# Minibinder substitutions against a Suillus ricin B lectin domain

Target sequence: MSGFCGRVTNVKYYDVPLTVDDGGDEWTGIYRWDEPTQTHLMAVKNNAAADTYLAWDDDMMAGTSDREYWWNLFTTQGKMAFRVPNKPGSTEGFYTLHMEADLSIILKYQVGDPTDAQLWTVLDE

Starting binder sequence: SPESVTMETYKALLERAIAALEEIGIPEFRGLLAEAKEKKAVVEAGIEAGGMSREAQRKVRVTLIKVAKAIRKYNQ

Here is the predicted structure of the unmutated complex.
Amino acid sequence: MSGFCGRVTNVKYYDVPLTVDDGGDEWTGIYRWDEPTQTHLMAVKNNAAADTYLAWDDDMMAGTSDREYWWNLFTTQGKMAFRVPNKPGSTEGFYTLHMEADLSIILKYQVGDPTDAQLWTVLDE
Amino acid sequence: SPESVTMETYKALLERAIAALEEIGIPEFRGLLAEAKEKKAVVEAGIEAGGMSREAQRKVRVTLIKVAKAIRKYNQ
């Protein structure tokens, strides 16, 4: 996986772009291989709002940060999941960016591969 | 399975959001309740007109997200 620029949509709710707050729905994914942890990382920057990065809050909801936040990146068949390990070094359980039926976006605990509600695809322009 | 989110879906979600805010009924939610009602009117106008712009839909989603967060914090 390399970086991306544009709108991302949820695989389950396929016509709904990633939207978190008033910053707009276009994002830039910045890929990094983290050699010490042997992990694929991605920071997700809002294209419209200065110094605004996709993150999460203490309520386990999607939010933004004024500093880079590096998600554990999972990819399958051109789709992405944005994950937080349940503990350092975990490979089995992740809090994963998930769209609910009410269109709110939360971190949901997932064991195993991400569900369609937890997978995102890029709209290339 | 994949689901399409239509203007009727946005309307139903806003109706549920409004009902939840009214049931809680605290003064702190007055602004958000007014915002949700305004967005419902926008969606209703869109249904009547046969469409909504992408930007109007984004603003509806922002309002729905604000409501979900507010209710989640209230219920903690």

The target was a ricin B lectin domain-containing protein from Suillus, possibly a single domain of it, and the binder had 76 residues. All structures and binding changes described here were predicted by computation, and none was observed experimentally.

In the starting model, the binder's N-terminal loop ran along target residues Lys12 to Val16, and its helix 1 rested on target Asp102 and Leu103. Helix 3 crossed a largely acidic surface that included target Asp21, Asp25, Asp57 and Asp59, along with Thr19 and Met61.

Each candidate carried one or more binder substitutions and was compared with the parent sequence, meaning the best design up to that point.

## 1. Candidate p.Lys69Tyr

The p.Lys69Tyr variant was predicted to keep roughly the affinity of the parent sequence. Lys69, on binder helix 3, had formed a salt bridge with target Asp57 and leaned on Met61. Tyrosine kept the Met61 contact and hydrogen-bonded to target Asp57 and Asp59, which may have compensated for the lost charge. Lys69 was retained.

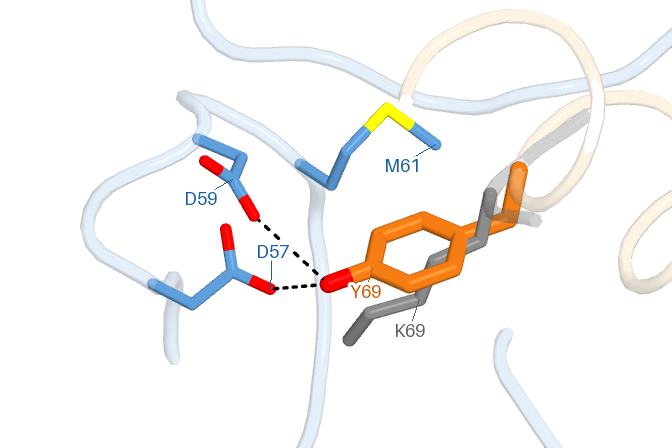
The p.Lys69Tyr site with target Asp57, Asp59 and Met61, showing the old side chain in gray, the new one in orange and target residues in blue. Here and below, any dashes link polar atoms that lie close in one sampled model; the text goes by what most predictions agree on, which may be fewer bonds.

## 2. Candidate p.Ile65Val

With p.Ile65Val, predicted affinity fell sharply. Ile65 on helix 3 had rested against target Thr19, whereas valine, one carbon smaller, only grazed Thr19, Val20 and Leu103. At the binder's N-terminus, Glu3 left target Tyr13 and Val5 lost its backbone hydrogen bond to target Asp15. Isoleucine's extra reach may have helped seat the whole binder, and it was kept.

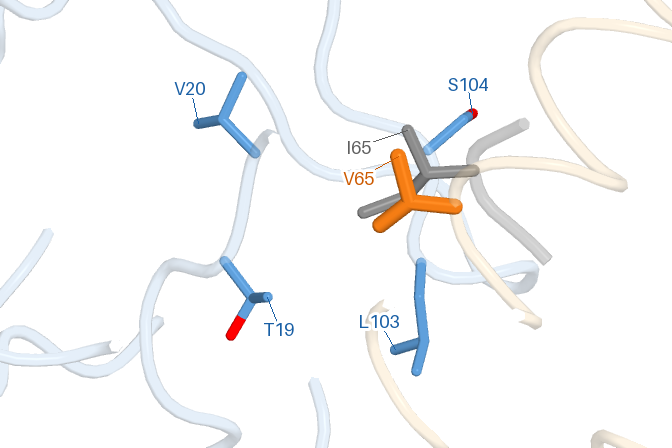
The p.Ile65Val site with target Thr19, Val20, Leu103 and Ser104.

## 3. Candidate p.Val62Ala

Taken on its own, p.Val62Ala appeared to disfavor binding in the model. Val62 on helix 3 had lain against target Asp21, while alanine touched Asp22 instead. Binder Arg58 shifted from target Asp25 to Thr19, and binder Arg61 lost its hydrogen bond to Thr19 and its salt bridge with Asp25. Removing bulk probably let the helix settle differently. Val62 stayed.

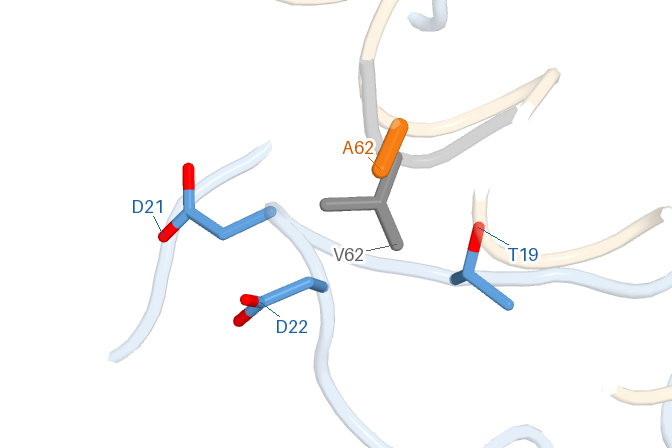
The p.Val62Ala site with target Thr19, Asp21 and Asp22.

## 4. Candidate p.Pro2Tyr + p.Ser4Leu + p.Leu13His + p.Arg54Trp

This variant was predicted to lose much of its affinity, and the model could not place it reliably. In the parent sequence, Pro2 and Ser4 had touched target Tyr14, with Ser4 also hydrogen-bonding to Asp15. Binder Leu13 had covered target Asp102 and Leu103, and binder Arg54 had sat near target Arg7. No single substitution could be blamed, and none was carried forward.

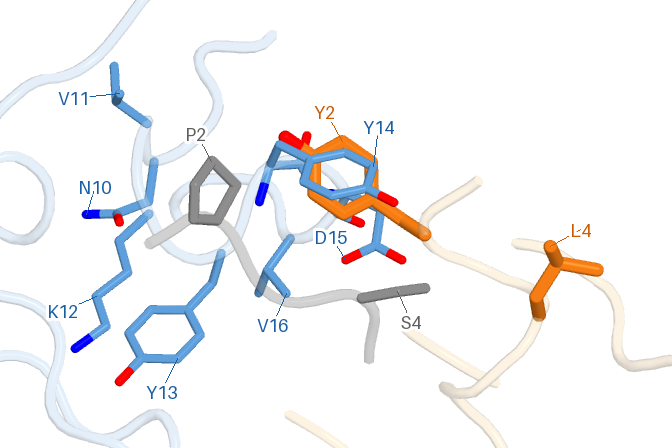
The p.Pro2Tyr and p.Ser4Leu sites, with the variant overlaid on the earlier pose beside target Asn10 to Val16.

## 5. Candidate p.Arg58Asn

With p.Arg58Asn, affinity was expected to increase. Arg58 on helix 3 had lain against target Gly24 and Asp25 without a salt bridge, and the shorter asparagine hydrogen-bonded to Asp25. Binder Arg61 gave up its own salt bridge with Asp25 and reached target Val16 and Leu103. The binder's Ser4 bond to target Asp15 and Ile65 contact with target Thr19 were also lost, so the new hydrogen bond was at best a partial explanation. This candidate became the parent sequence.

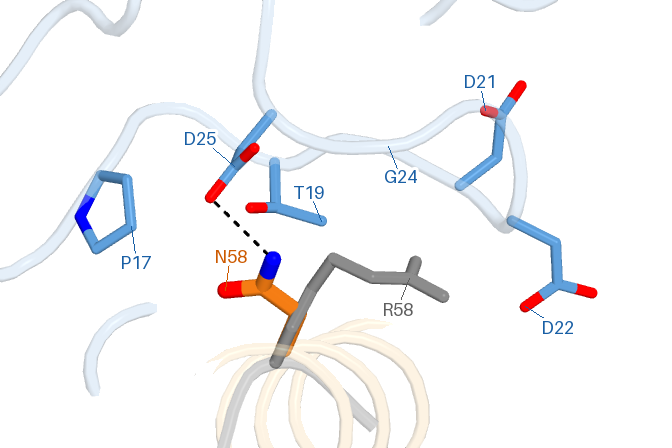
The p.Arg58Asn site with target Pro17, Thr19, Asp21, Asp22, Gly24 and Asp25.

## 6. Candidate p.Arg61His

By itself, p.Arg61His appeared to favor binding in the prediction. Arg61 on helix 3 had stretched across target Val16, Pro17 and Leu103, all nonpolar partners for a charged group. Histidine stayed against Leu103 and hydrogen-bonded to its backbone, while binder Ser4 regained its bond to target Asp15. A compact, mostly neutral ring probably suited this spot better. His61 joined Asn58 in the parent sequence.

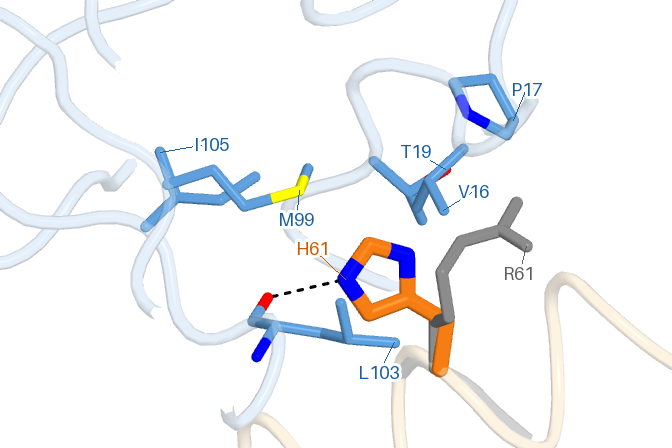
The p.Arg61His site with target Val16, Pro17, Thr19, Met99, Leu103 and Ile105.

## 7. Candidate p.Arg72Trp

The p.Arg72Trp variant was predicted to lose a great deal of affinity. Arg72, late in helix 3, had hydrogen-bonded to the backbone of target Asp59 and lain against Met61. Tryptophan merely rested on Asp59. Binder Gln76 also lost its bond to that residue, and binder Ser4 left target Tyr14. Aromatic bulk seemed a poor replacement for a long, positive hydrogen-bond donor beside an acidic loop. Arg72 was kept.

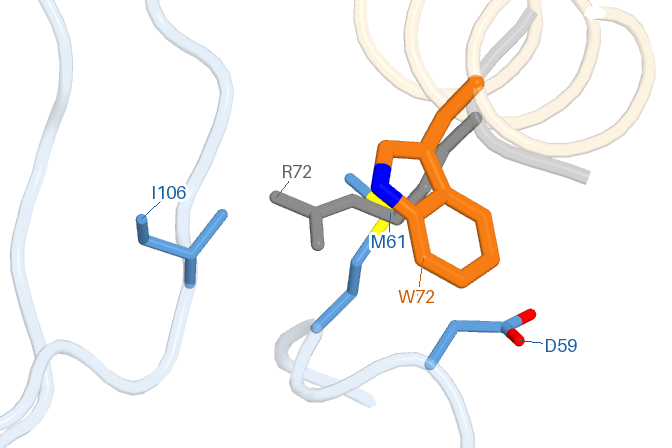
The p.Arg72Trp site with target Asp59, Met61 and Ile106.

## 8. Candidate p.Val5Ile + p.Tyr10Arg + p.Arg54Gln + p.Arg72Met

With these substitutions, computed affinity dropped steeply. Ile5 preserved valine's contacts, but Arg10 on helix 1 lost tyrosine's hold on target Leu103. Gln54 touched target Pro17 in place of arginine's salt bridges with Asp25 and Glu26. Met72 could not hydrogen-bond to the target Asp59 backbone, and binder Lys69 lost its salt bridge with target Asp57. Any of these losses could have contributed, and the set was discarded.

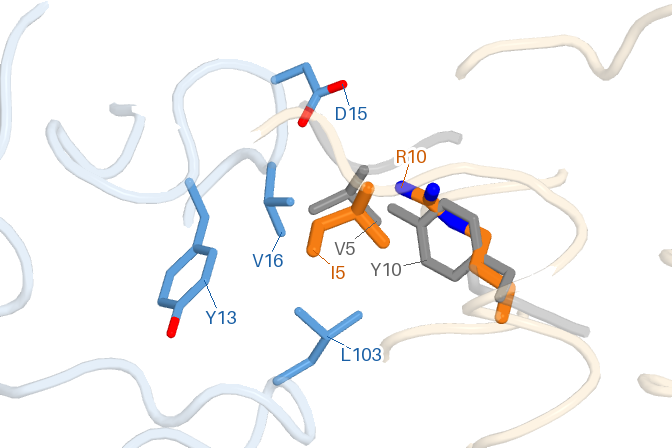
The p.Val5Ile and p.Tyr10Arg sites with target Tyr13, Asp15, Val16 and Leu103.

## 9. Candidate p.Glu3Gln + p.Ser4Gly + p.Arg72Val + p.Lys73Leu

Taken together, these substitutions appeared to disfavor binding strongly in the model. Gln3 lost the backbone pairing with target Lys12, Gly4 lost serine's bond to target Asp15, and binder Pro2 and Val5 also shed contacts. On helix 3, Val72 made no lasting contact, while Leu73 touched target Asp59 without lysine's salt bridge. Both ends of the interface were disturbed, so the cause could not be isolated. The parent sequence was unchanged.

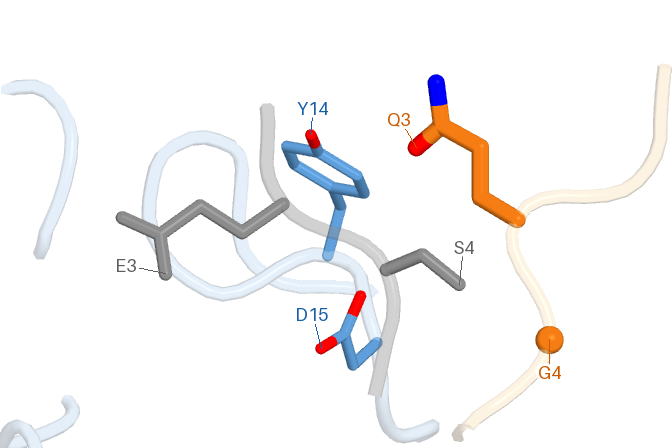
The p.Glu3Gln and p.Ser4Gly sites near target Tyr14 and Asp15, with the old binder overlaid on the new pose.

## 10. Candidate p.Glu3Arg

The p.Glu3Arg variant was predicted to lose affinity. Glu3 in the N-terminal loop had paired backbone to backbone with target Lys12 and touched Lys12 and Tyr13. Arginine only brushed target Tyr14, and binder Val5 lost its backbone bond to target Asp15. A positive charge near Lys12 may have pushed the loop out of position. Glu3 remained.

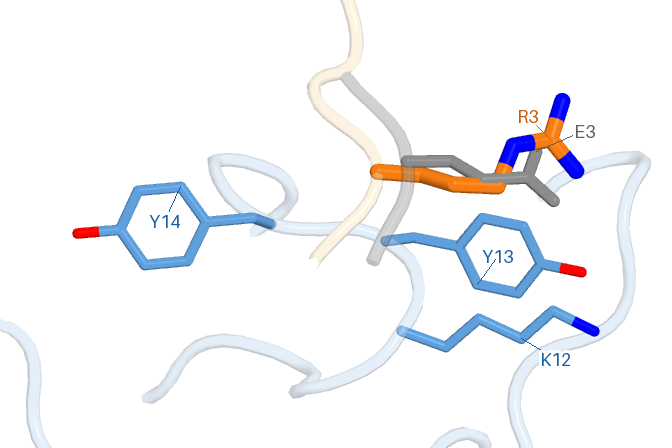
The p.Glu3Arg site with target Lys12, Tyr13 and Tyr14.

## 11. Candidate p.Val5Ile

With p.Val5Ile alone, affinity was expected to decrease. Val5 had nestled among target Tyr13, Val16 and Leu103 while bonding through its backbone to Asp15. Isoleucine made no stable contact, and binder Glu3 and Ser4 lost contacts too. Since Ile5 had stayed in place in candidate 8, simple overcrowding was not a full explanation. Val5 was retained.

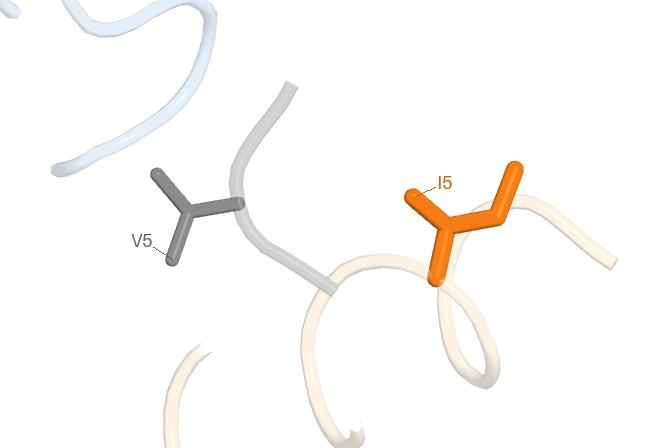
The p.Val5Ile site, with the old binder overlaid on the new pose and no target residue near enough to draw.

## 12. Candidate p.Val5Gln

On its own, p.Val5Gln appeared to disfavor binding in the prediction. Glutamine kept none of valine's contacts with target Tyr13, Asp15, Val16 and Leu103. Binder Pro2 left target Tyr14, and binder Glu3 lost its pairing with target Lys12. A polar amide was probably ill suited to this hydrophobic patch, although the isoleucine result suggested that shape mattered too. Val5 stayed.

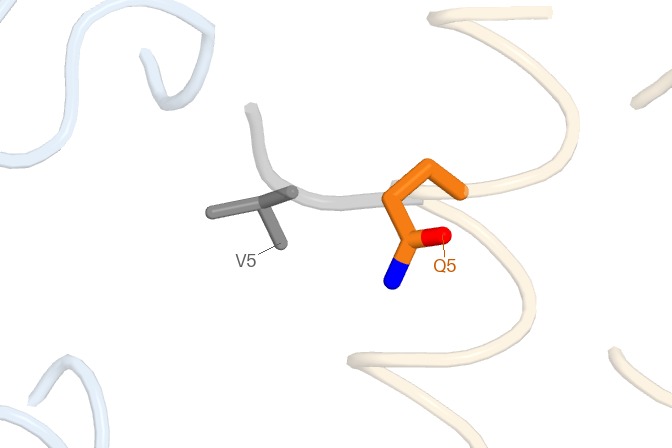
The p.Val5Gln site, with the old binder overlaid on the new pose and no target residue within drawing range.

## 13. Candidate p.Asn58Met

The p.Asn58Met variant was predicted to match the parent sequence approximately in affinity. Methionine rested on target Gly24 and gave up asparagine's hydrogen bond to Asp25. Binder Glu3 gained a backbone bond to target Tyr14, while Ser4 and Val5 lost their bonds to target Asp15. The Asp25 hydrogen bond therefore seemed dispensable. Asn58 was left in place.

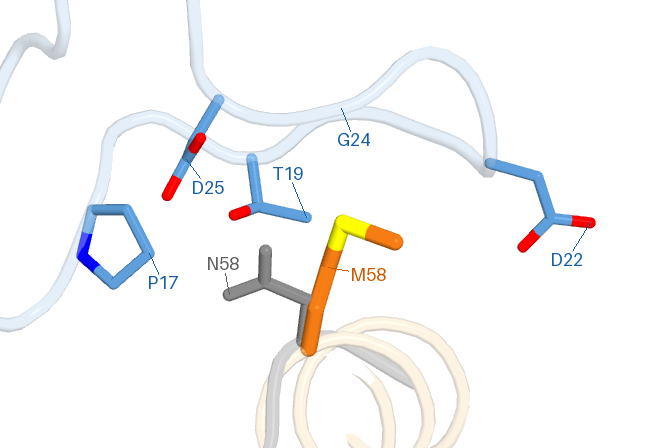
The p.Asn58Met site with target Pro17, Thr19, Asp22, Gly24 and Asp25.

## 14. Candidate p.Ser4Pro + p.Gly51Ser + p.Asn58Arg + p.Gln76Arg

With this combination, predicted affinity increased. At the binder's C-terminus, Arg76 turned glutamine's hydrogen bond with target Asp59 into a salt bridge. The restored Arg58 lay against target Asp25, and binder Ile65 regained target Thr19. Pro4 gave up serine's contacts with target Tyr14 and Asp15, and loop position 51 had no lasting contact before or after. Binder Val5 lost its backbone bond to target Asp15, and Lys73 no longer rested on target Asp59.

The new salt bridge was a plausible contributor, but no variant tested it alone. The whole set entered the parent sequence.

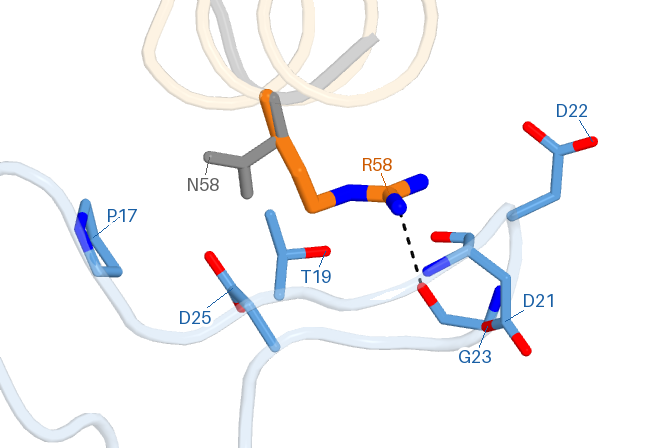
The p.Asn58Arg site with target Pro17, Thr19, Asp21, Asp22, Gly23 and Asp25.

## 15. Candidate p.Val62Asp

Taken on its own, p.Val62Asp appeared to disfavor binding heavily in the model. Valine had sat against target Asp21, whereas aspartate put a negative charge close to target Asp22. Repulsion from this acidic loop likely added to the loss of packing, consistent with alanine's milder penalty. Val62 was kept.

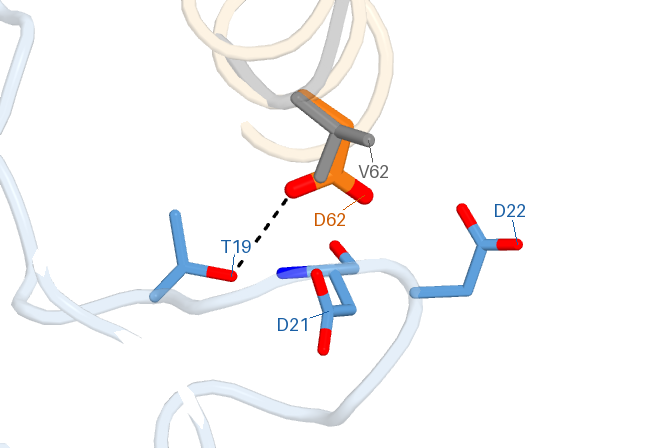
The p.Val62Asp site with target Thr19, Asp21 and Asp22.

## 16. Candidate p.Glu3Arg + p.Arg58Asn + p.Arg72Glu + p.Arg76Leu

This variant was predicted to lose much of its affinity, and no dependable complex emerged. In the parent sequence, Glu3 had formed a salt bridge with target Lys12, Arg58 had touched target Asp25, and Arg72 and Arg76 had engaged target Asp59. Charge reversals at binder positions 3 and 72 may have set like charges against each other, though individual effects were not separable. The set was dropped.

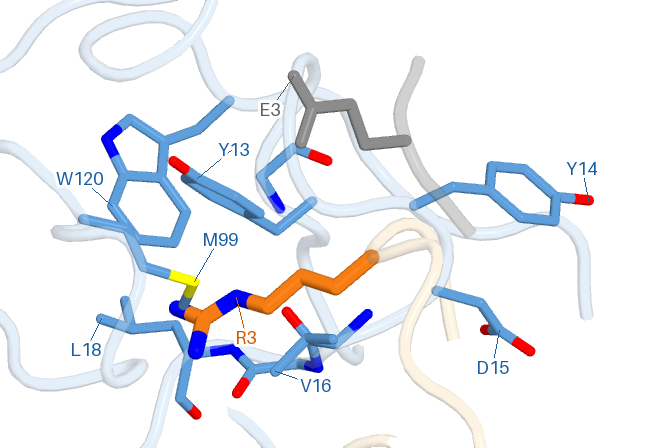
The p.Glu3Arg site, with the variant overlaid on the earlier pose near target Asn10, Tyr13 to Leu18, Met99 and Trp120.

## 17. Candidate p.Pro2Arg

With p.Pro2Arg, affinity was expected to stay about the same. Pro2 had only skimmed target Val11, Lys12 and Tyr14. Arginine settled against Tyr14, and binder His61 gained a hydrogen bond to target Thr19. These additions brought no clear predicted benefit, perhaps because position 2 lay at the edge of the interface. Pro2 remained.

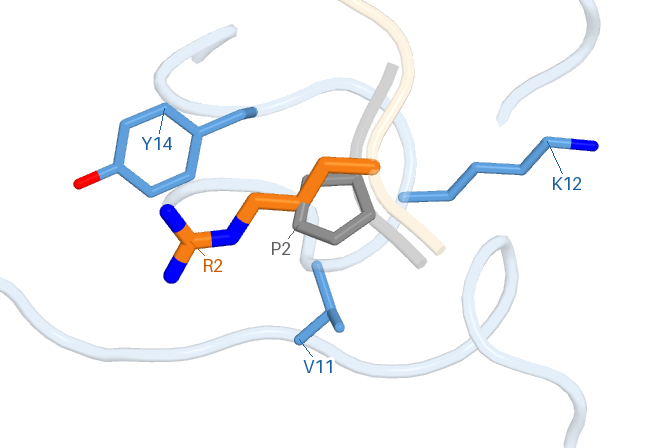
The p.Pro2Arg site with target Val11, Lys12 and Tyr14.

## 18. Candidate p.Pro2Val + p.Glu3Trp + p.His61Arg + p.Arg72Asn

As a group, these substitutions appeared to disfavor binding strongly in the prediction, which gave no trustworthy placement. Besides the peripheral Pro2, they replaced Glu3, His61 and Arg72, which had hydrogen-bonded to the backbones of target Lys12, Leu103 and Asp59, respectively. Earlier single substitutions had favored each of those residues, but their shares in this loss were unknown. The parent sequence stood.

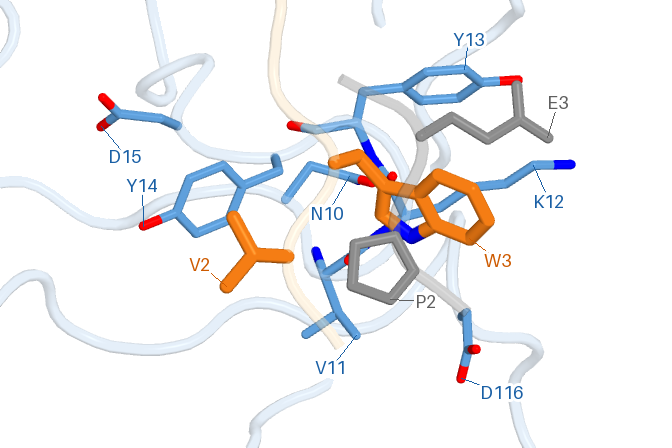
The p.Glu3Trp and p.Pro2Val sites, with the variant overlaid on the earlier pose near target Asn10 to Asp15 and Asp116.

## 19. Candidate p.Val5Tyr + p.Leu64Phe + p.Ile65Leu + p.Lys66Asp

This variant was predicted to suffer a large loss of affinity, and its position on the target was uncertain. Aromatic rings replaced Val5 and Leu64, both near target Leu103, and leucine changed the branching of the side chain that had rested on target Thr19. Asp66 reversed the charge of a lysine that had paired with target Asp22. Crowding and repulsion were both plausible, and the set was not adopted.

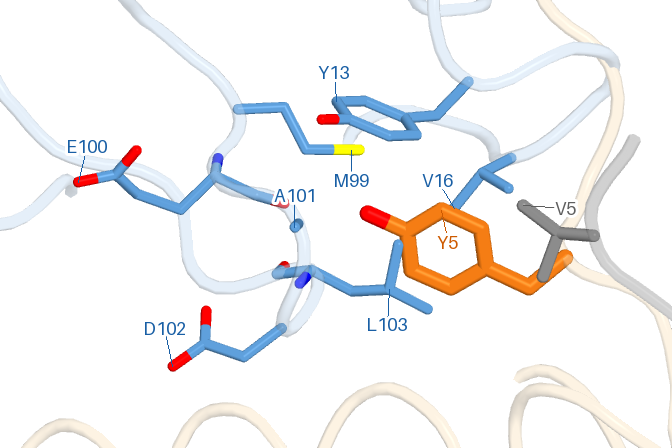
The p.Val5Tyr site, with the variant overlaid on the earlier pose near target Tyr13, Val16 and Met99 to Leu103.

## The resulting design

The best design overall was candidate 14: SPEPVTMETYKALLERAIAALEEIGIPEFRGLLAEAKEKKAVVEAGIEAGSMSREAQRKVHVTLIKVAKAIRKYNR

It differed from the start by p.Ser4Pro + p.Gly51Ser + p.Arg61His + p.Gln76Arg, with position 58 back at arginine. It was predicted to bind far better than the starting design, with a confidently modelled interface.

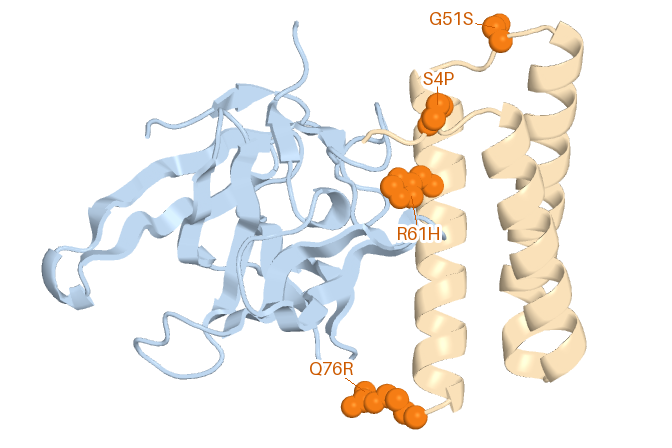
The whole final complex, with the target in pale blue, the binder in pale orange and side chains that differ from the start as orange spheres.

## What the predictions favored against this target

Around target Leu103, the predictions favored compact, well-fitted side chains: valine at binder position 5 and histidine at 61, where it bonded to the target backbone. Binder Tyr10 and Leu13 also covered this patch but were never changed alone. Further along helix 3, Ile65 against target Thr19 and Val62 against target Asp21 were preferred to smaller residues.

The target's acidic surface was best met by positive side chains and hydrogen-bond donors. Arg72 at the target Asp59 backbone had the clearest support. Binder Lys66, Lys69 and Arg76 paired with target Asp22, Asp57 and Asp59, respectively, although tyrosine did about as well at 69. Beside target Lys12 the charge preference reversed, favoring glutamate over arginine at binder position 3. Binder positions 2 and 58 appeared more tolerant.

The predictions argued against a negative charge at binder position 62, a positive charge at 3, trimming 62 or 65, and replacing Val5, His61 or Arg72.